Mutations in a nanobody designed against a prophage protein

The target is a prophage protein from Enterobacterales: MTSVLNIDEQLSNVQAVMTALRAMNATVHSVMLKGSQPVIRIARNGHCAKLIENGVARYVLNGVNNNGRFRQGEFEQHGCRIIWSESLH

The starting nanobody, numbered sequentially along its chain: EVQLVESGGGLVQPGRSLTLSCAASGFTVEDNDMGWYRQAPGKQRELVAAIGEDSYLWADSVKGRFTISRDNAKNSIYLQMNSLRPEDTALYYCARILWRGGLVDYEYWGQGTQVTVSS

In silico complex, binder last:
Amino acid sequence: MTSVLNIDEQLSNVQAVMTALRAMNATVHSVMLKGSQPVIRIARNGHCAKLIENGVARYVLNGVNNNGRFRQGEFEQHGCRIIWSESLH
Amino acid sequence: EVQLVESGGGLVQPGRSLTLSCAASGFTVEDNDMGWYRQAPGKQRELVAAIGEDSYLWADSVKGRFTISRDNAKNSIYLQMNSLRPEDTALYYCARILWRGGLVDYEYWGQGTQVTVSS
């Protein structure tokens, strides 16, 4: 990896996206600043479904845990990667 | 010292199968979350599959084709790759990972083993 945002730039991006996430009433579970861009995990809500319908978000990962099958959706905004997990019961 | 040694890569025809192996030393795979990443020329490294204590996951692009597993007695993990396609061509890395709250990132990875799928 030859280019990575510095920590001040990453924090600025997180501030911007947190404002947008609050506006969509998203619950933030965690923020990770390791890697090339910030990754923010949110609770699934109705806005996630709309983002999928609009083609802004997509499901990229599948899995199984002790609660059964799940998938992980993601989108990018303000230089941050936003992810959520949802059950496939 | 943590070491991860991948093997099993090679040149295969489309539609064929290949099994990658990763031998770990310096820690036990049973006690750690493990994963496979791949990187194709000109692309970013991507997570292909991960295995944890009670969980495993896989990339949508390999759904139904690749399976991660581990053998605690051999302190190793494997990636079974079926129905290989040219787009699976990449350098494949074994990794010890952090898997917290749905977030997955690597801690360590090996030297990689090349998989080339070509007619």

All structures and binding changes here are computed predictions, not measurements.

(1) The first mutant changes binder Leu57 to Gln in CDR2 and Tyr106 to Asp in CDR3. Leu57 rests against target Phe70, and Tyr106 has a backbone hydrogen bond with target Lys34. Predicted affinity declines relative to the starting design, which is retained. No reliable pose emerges, and either lost hydrophobic side chain could be responsible.

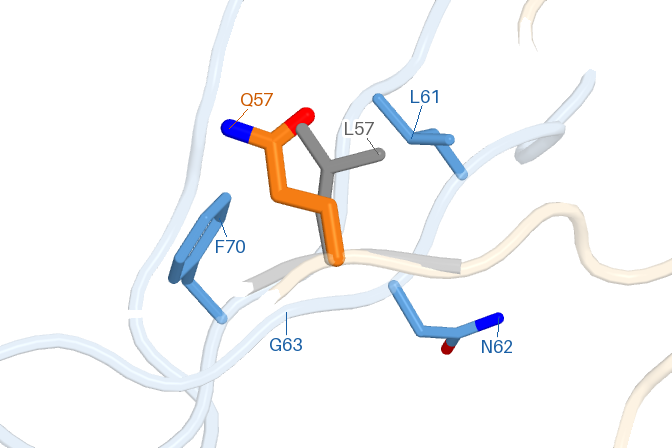
Leu57 to Gln, with the old side chain gray, the new one orange, and target Leu61, Asn62, Gly63 and Phe70 blue. Dashes in these pictures mark polar contacts in a single prediction; the discussion ignores those that don't recur across predictions.

(2) Ala59 to Phe alters a CDR2 residue that grazes target Val60, Leu61 and Asn62. This binder is predicted to engage the target less tightly than the starting design. Its placement is uncertain, perhaps because a ring cannot fit so near the target strand.

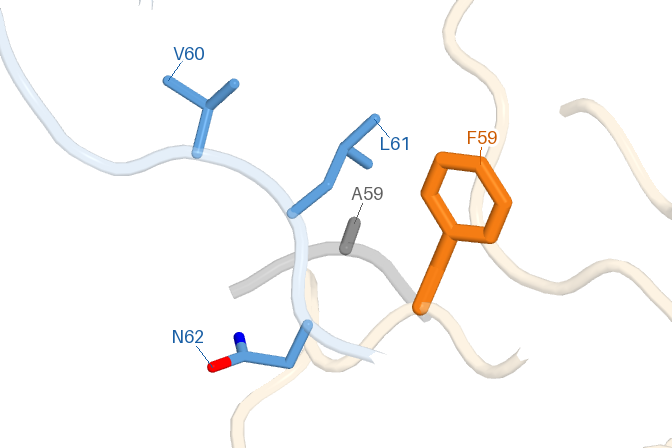
Ala59 to Phe, overlaid on the earlier pose, with target Val60, Leu61 and Asn62.

(3) Gly101 to Ala adds a methyl group where CDR3 makes a backbone hydrogen bond to target Arg41. The complex is expected to form about as readily, and Gly101 stays. The bond persists, presumably because it needs no particular binder side chain.

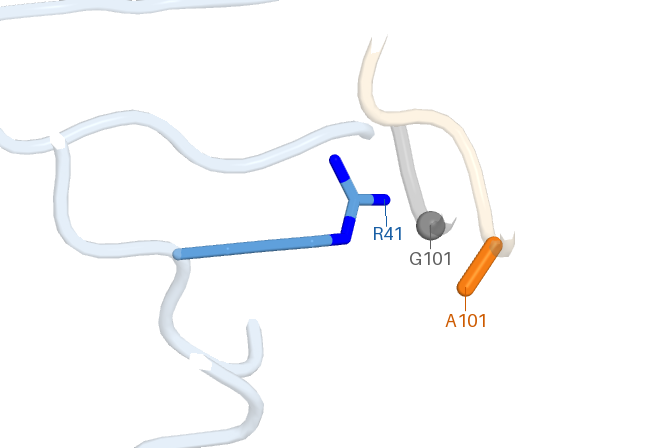
Gly101 to Ala, with target Arg41.

(4) Leu57 to Tyr and Leu103 to Phe replace leucines that contact target Phe70 and a hydrophobic target patch (Met32, Val39, Ile83), respectively. The prediction is a probable loss of affinity. No dependable complex is modelled, and either ring may fit poorly.

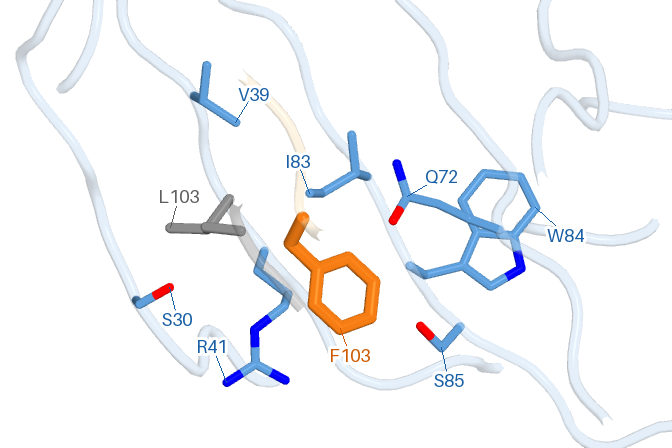
Leu103 to Phe, with target residues including Val39, Arg41 and Ile83.

(5) Ala59 to Tyr, beside target Val60, accompanies Gly101 to Glu, at the bond to target Arg41. This mutant shows a large computed loss in affinity. Its pose is unresolved, but a second setback with a ring at position 59 suggests crowding.

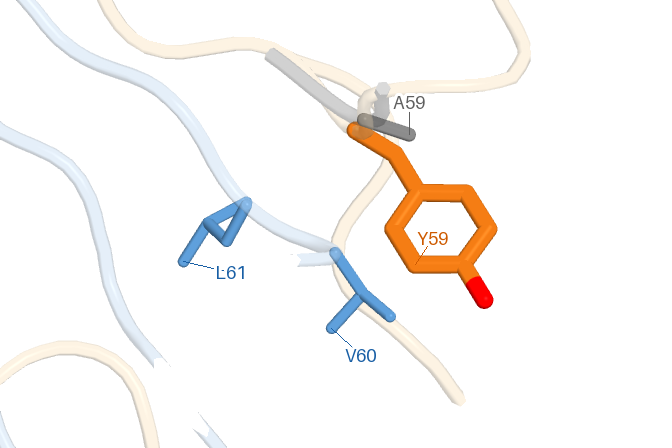
Ala59 to Tyr, with target Val60 and Leu61.

(6) Asp54 to Asn removes a CDR2 charge lying at the fringe of target Val64, Asn65 and Asn66. The mutation leaves predicted binding about as it is and is not kept. Asn54 settles against target Asn66, so the charge appears dispensable.

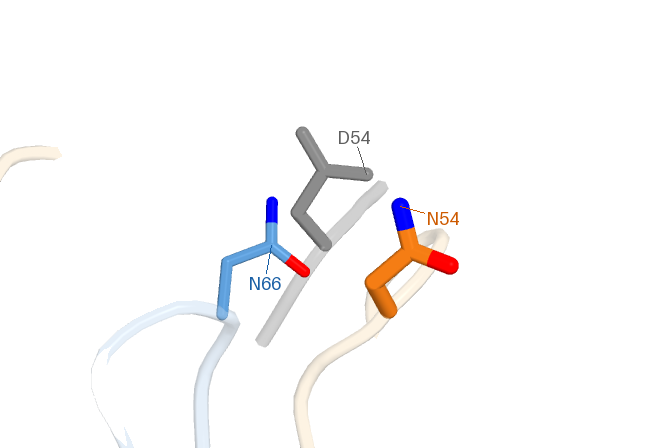
Asp54 to Asn, with target Asn66.

(7) Ser55 to Tyr and Leu57 to Asn change residues touching target Asn65 and Phe70, respectively. In silico, affinity falls far below that of the best design so far, still the starting one. No clear binding mode remains. A polar amide probably suits target Phe70 poorly, though the bulky Tyr55 may also contribute.

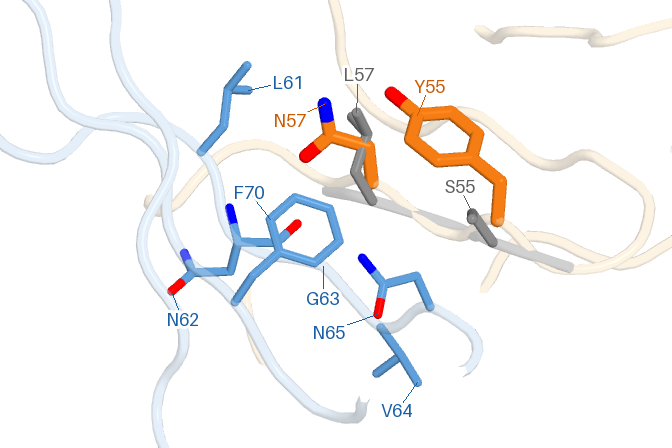
Ser55 to Tyr and Leu57 to Asn, overlaid on the earlier pose, with target residues including Asn65 and Phe70.

(8) Asp54 to Leu and Ser55 to Asn both face the target loop at Asn65 and Asn66. The binder bearing them is predicted to hold the target less tightly. It cannot be placed reliably, but leucine may be a poor match for this polar loop.

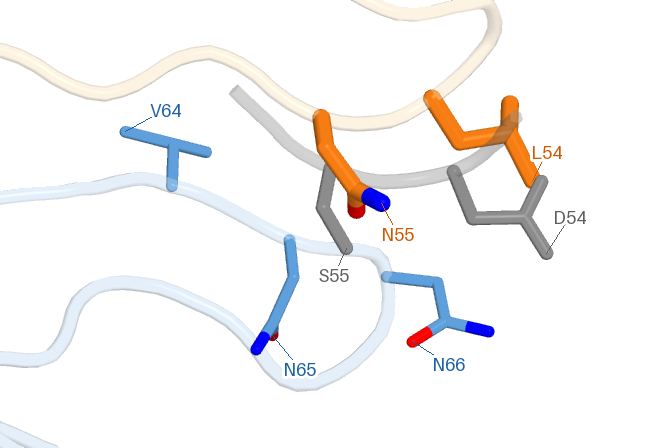
Asp54 to Leu and Ser55 to Asn, with target Val64, Asn65 and Asn66.

(9) Trp58 to Ser shrinks a CDR2 residue that pairs its backbone with target Asn62 and lies across target Asn62, Gly63 and Val64. The complex is expected to form less readily. No trustworthy pose results, suggesting that the broad indole ring supports the strand pairing.

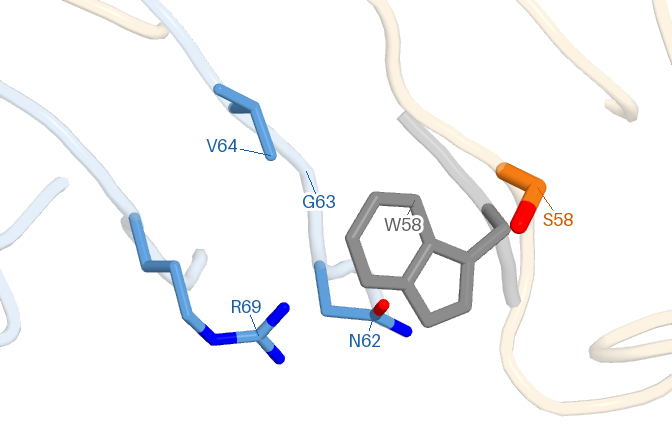
Trp58 to Ser, with target Asn62, Gly63, Val64 and Arg69.

(10) Ser55 to Asn, at target Asn65, comes with Tyr56 to Gly, at a residue that both packs against and pairs backbones with target Val64. The likely result, as modelled, is a large loss of affinity. The geometry is undetermined, though glycine plausibly removes packing and loosens the paired strand.

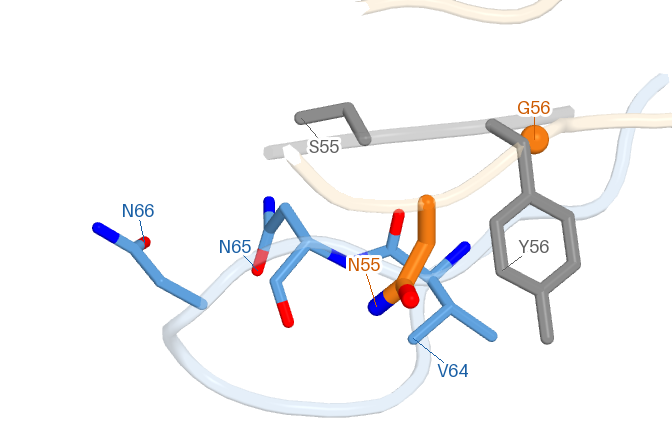
Ser55 to Asn and Tyr56 to Gly, overlaid on the earlier pose, with target Val64, Asn65 and Asn66.

(11) Asp54 to Met and Ala59 to Pro replace residues in light contact with target Val64 to Asn66 and Val60 to Asn62, respectively. Computed affinity drops sharply. No convincing pose is found. Proline may distort the backbone between binder Trp58 and Asp60, which both pair with the target, but its effect is not isolated.

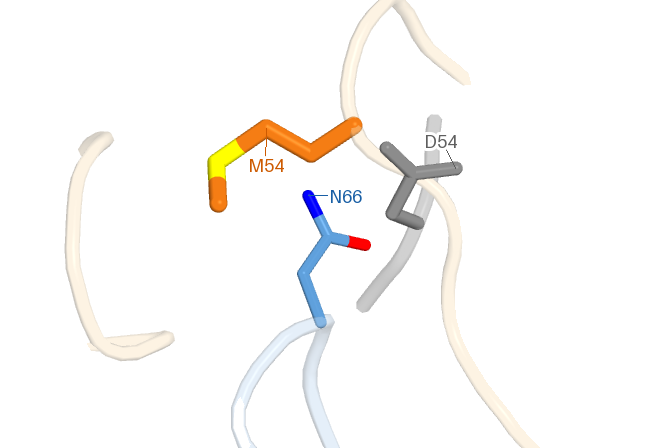
Asp54 to Met, with target Asn66.

(12) Tyr56 to Leu, at target Val64, is combined with Leu103 to Tyr, at target Met32, Val39 and Ile83. The pair strengthens predicted binding and gives a new best design so far. Both positions keep their contacts, and binder Asp54 now rests on target Asn66. These contacts do not reveal which mutation helps.

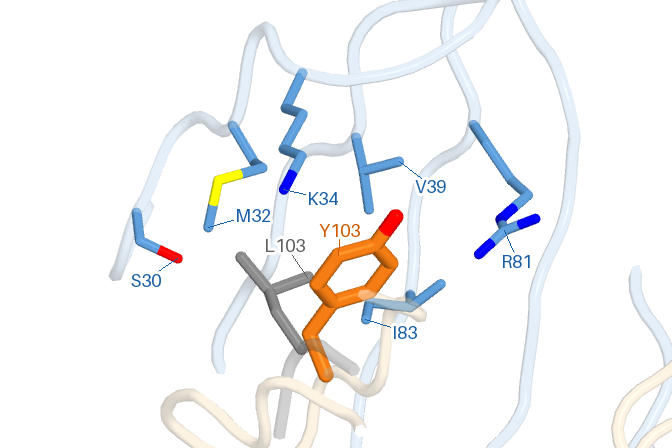
Leu103 to Tyr, with target residues including Met32, Val39 and Ile83.

(13) On this new background, Trp58 to Tyr changes the ring over target Asn62 to Val64, and Gly101 to Gln changes the residue bonded to target Arg41. In silico, affinity declines steeply. With no settled pose, the cause could be either the smaller ring or the longer side chain at position 101.

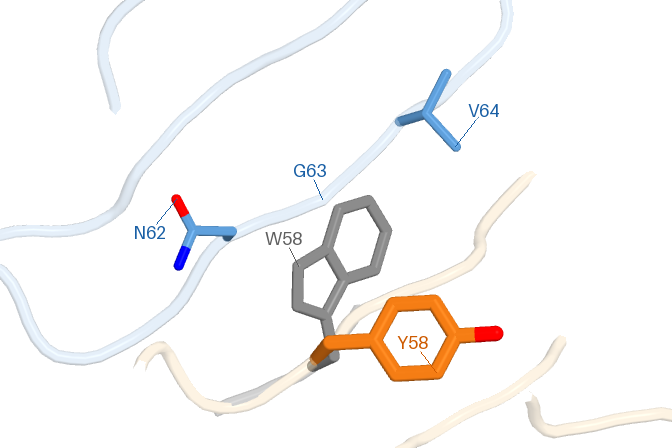
Trp58 to Tyr, overlaid on the earlier pose, with target Asn62, Gly63 and Val64.

(14) Leu57 to Met alters a residue now lying against target Leu61 and Phe70, while Asp105 to Glu lengthens a CDR3 residue that just reaches target Lys34. This binder is predicted to engage more tightly, and both mutations are carried forward. Met57 preserves the hydrophobic contacts, and Glu105 packs against target Lys34. The longer acid may reach the positive lysine more easily, although neither mutation is tested alone.

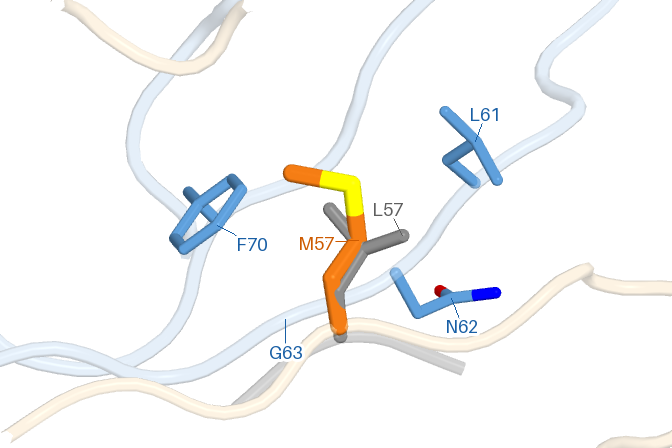
Leu57 to Met, with target residues including Leu61 and Phe70.

(15) Trp99 to Ser removes a CDR3 ring that only brushes target Phe70. The complex is expected to form less readily, so Trp99 stays. Ser99 has no stable target contact. Binder Glu105 gains target Met32, but binder Tyr103 loses target Val39 and Ile83, suggesting that the tryptophan helps shape CDR3.

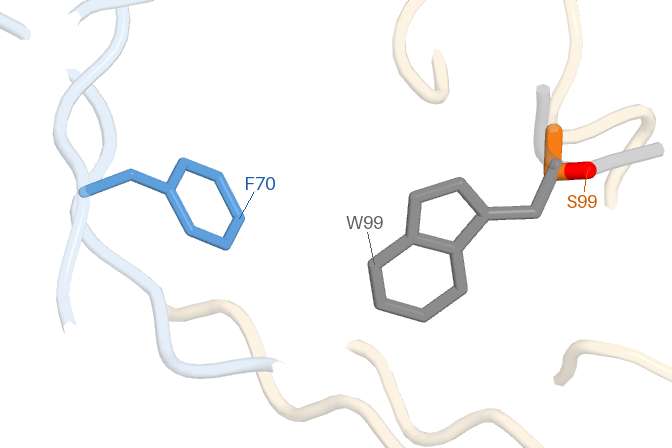
Trp99 to Ser, with target Phe70.

(16) Leu56 to Tyr restores the original residue at target Val64, and Tyr103 to Trp enlarges the ring on target Met32, Val39 and Ile83. The prediction points to a loss of affinity. Tyr56 keeps the backbone bond without the packing, and Trp103 retains only target Met32. The indole may be too large, though the reversion could also matter.

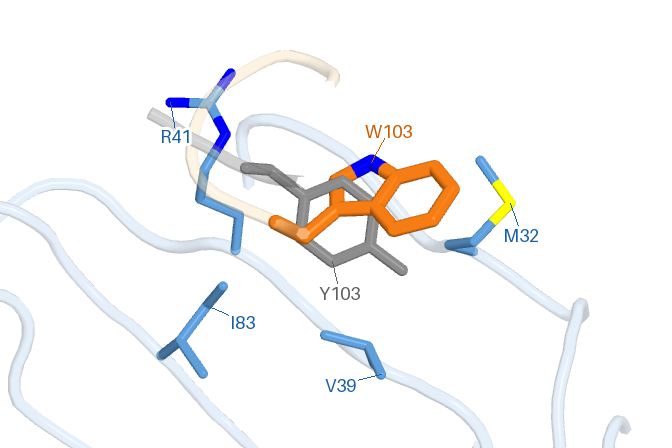
Tyr103 to Trp, with target Met32, Val39, Arg41 and Ile83.

(17) Trp58 to Tyr, over target Asn62 and Gly63, is paired with Glu105 to Val, at target Lys34. This mutant shows a large computed loss in affinity. Its arrangement on the target is unclear. A second steep drop with Tyr58 hints that tryptophan is preferred, but the lost acid may share the blame.

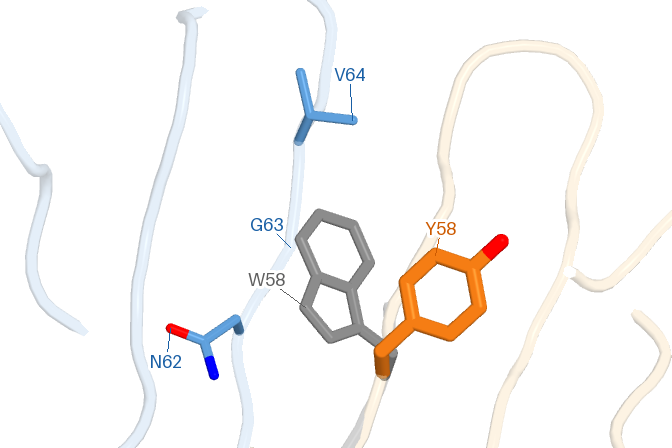
Trp58 to Tyr, overlaid on the earlier pose, with target Asn62, Gly63 and Val64.

(18) Gly102 to Thr adds a side chain where CDR3 skims target Gln72 and Ser85. The mutation strengthens predicted binding and is kept. Thr102 packs against target Phe70 and Ser85 and makes backbone and side-chain hydrogen bonds to that serine. Binder Tyr103 trades target Met32 and Val39 for Arg41, binder Glu105 gains target Met32, and binder Leu56 loses its packing with target Val64. Threonine's methyl and hydroxyl groups probably suit this mixed aromatic and polar site enough to outweigh the losses.

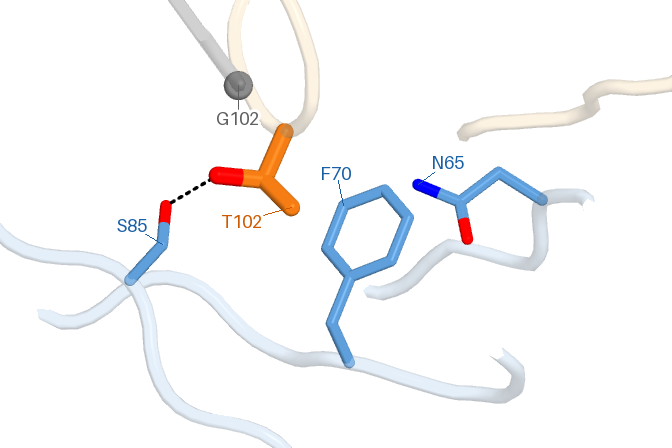
Gly102 to Thr, with target Asn65, Phe70 and Ser85.

The best design overall carries Tyr56 to Leu, Leu57 to Met, Gly102 to Thr, Leu103 to Tyr and Asp105 to Glu. It is predicted to bind far better than the starting design, and its interface is modelled with moderate confidence.

Final sequence: EVQLVESGGGLVQPGRSLTLSCAASGFTVEDNDMGWYRQAPGKQRELVAAIGEDSLMWADSVKGRFTISRDNAKNSIYLQMNSLRPEDTALYYCARILWRGTYVEYEYWGQGTQVTVSS

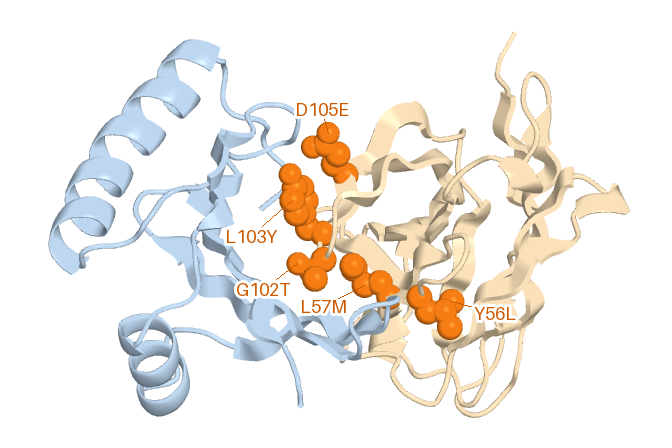
The final complex, with the target pale blue, the binder pale orange and the mutated side chains as orange spheres.

The predictions favor a binder whose positions 56, 58 and 60 pair backbones with target Val64, Asn62 and Val60. Along this strand, they favor Leu56, a flexible hydrophobic side chain at 57 against target Leu61 and Phe70, tryptophan at 58 and a small residue at 59. In CDR3, they favor Thr102 at target Ser85, the only gain traced to a single mutation. They also favor Tyr103 near target Arg41, Glu105 and Tyr106 near target Met32 and Lys34, and Trp99 as a likely loop support.

Replacing either tryptophan with serine, or Ala59 with phenylalanine, is enough to lower predicted affinity. On the weaker evidence of paired mutations, the predictions also argue against glycine at 56, polar or aromatic residues at 57, tyrosine at 58, proline or tyrosine at 59, long side chains at 101 and tryptophan at 103.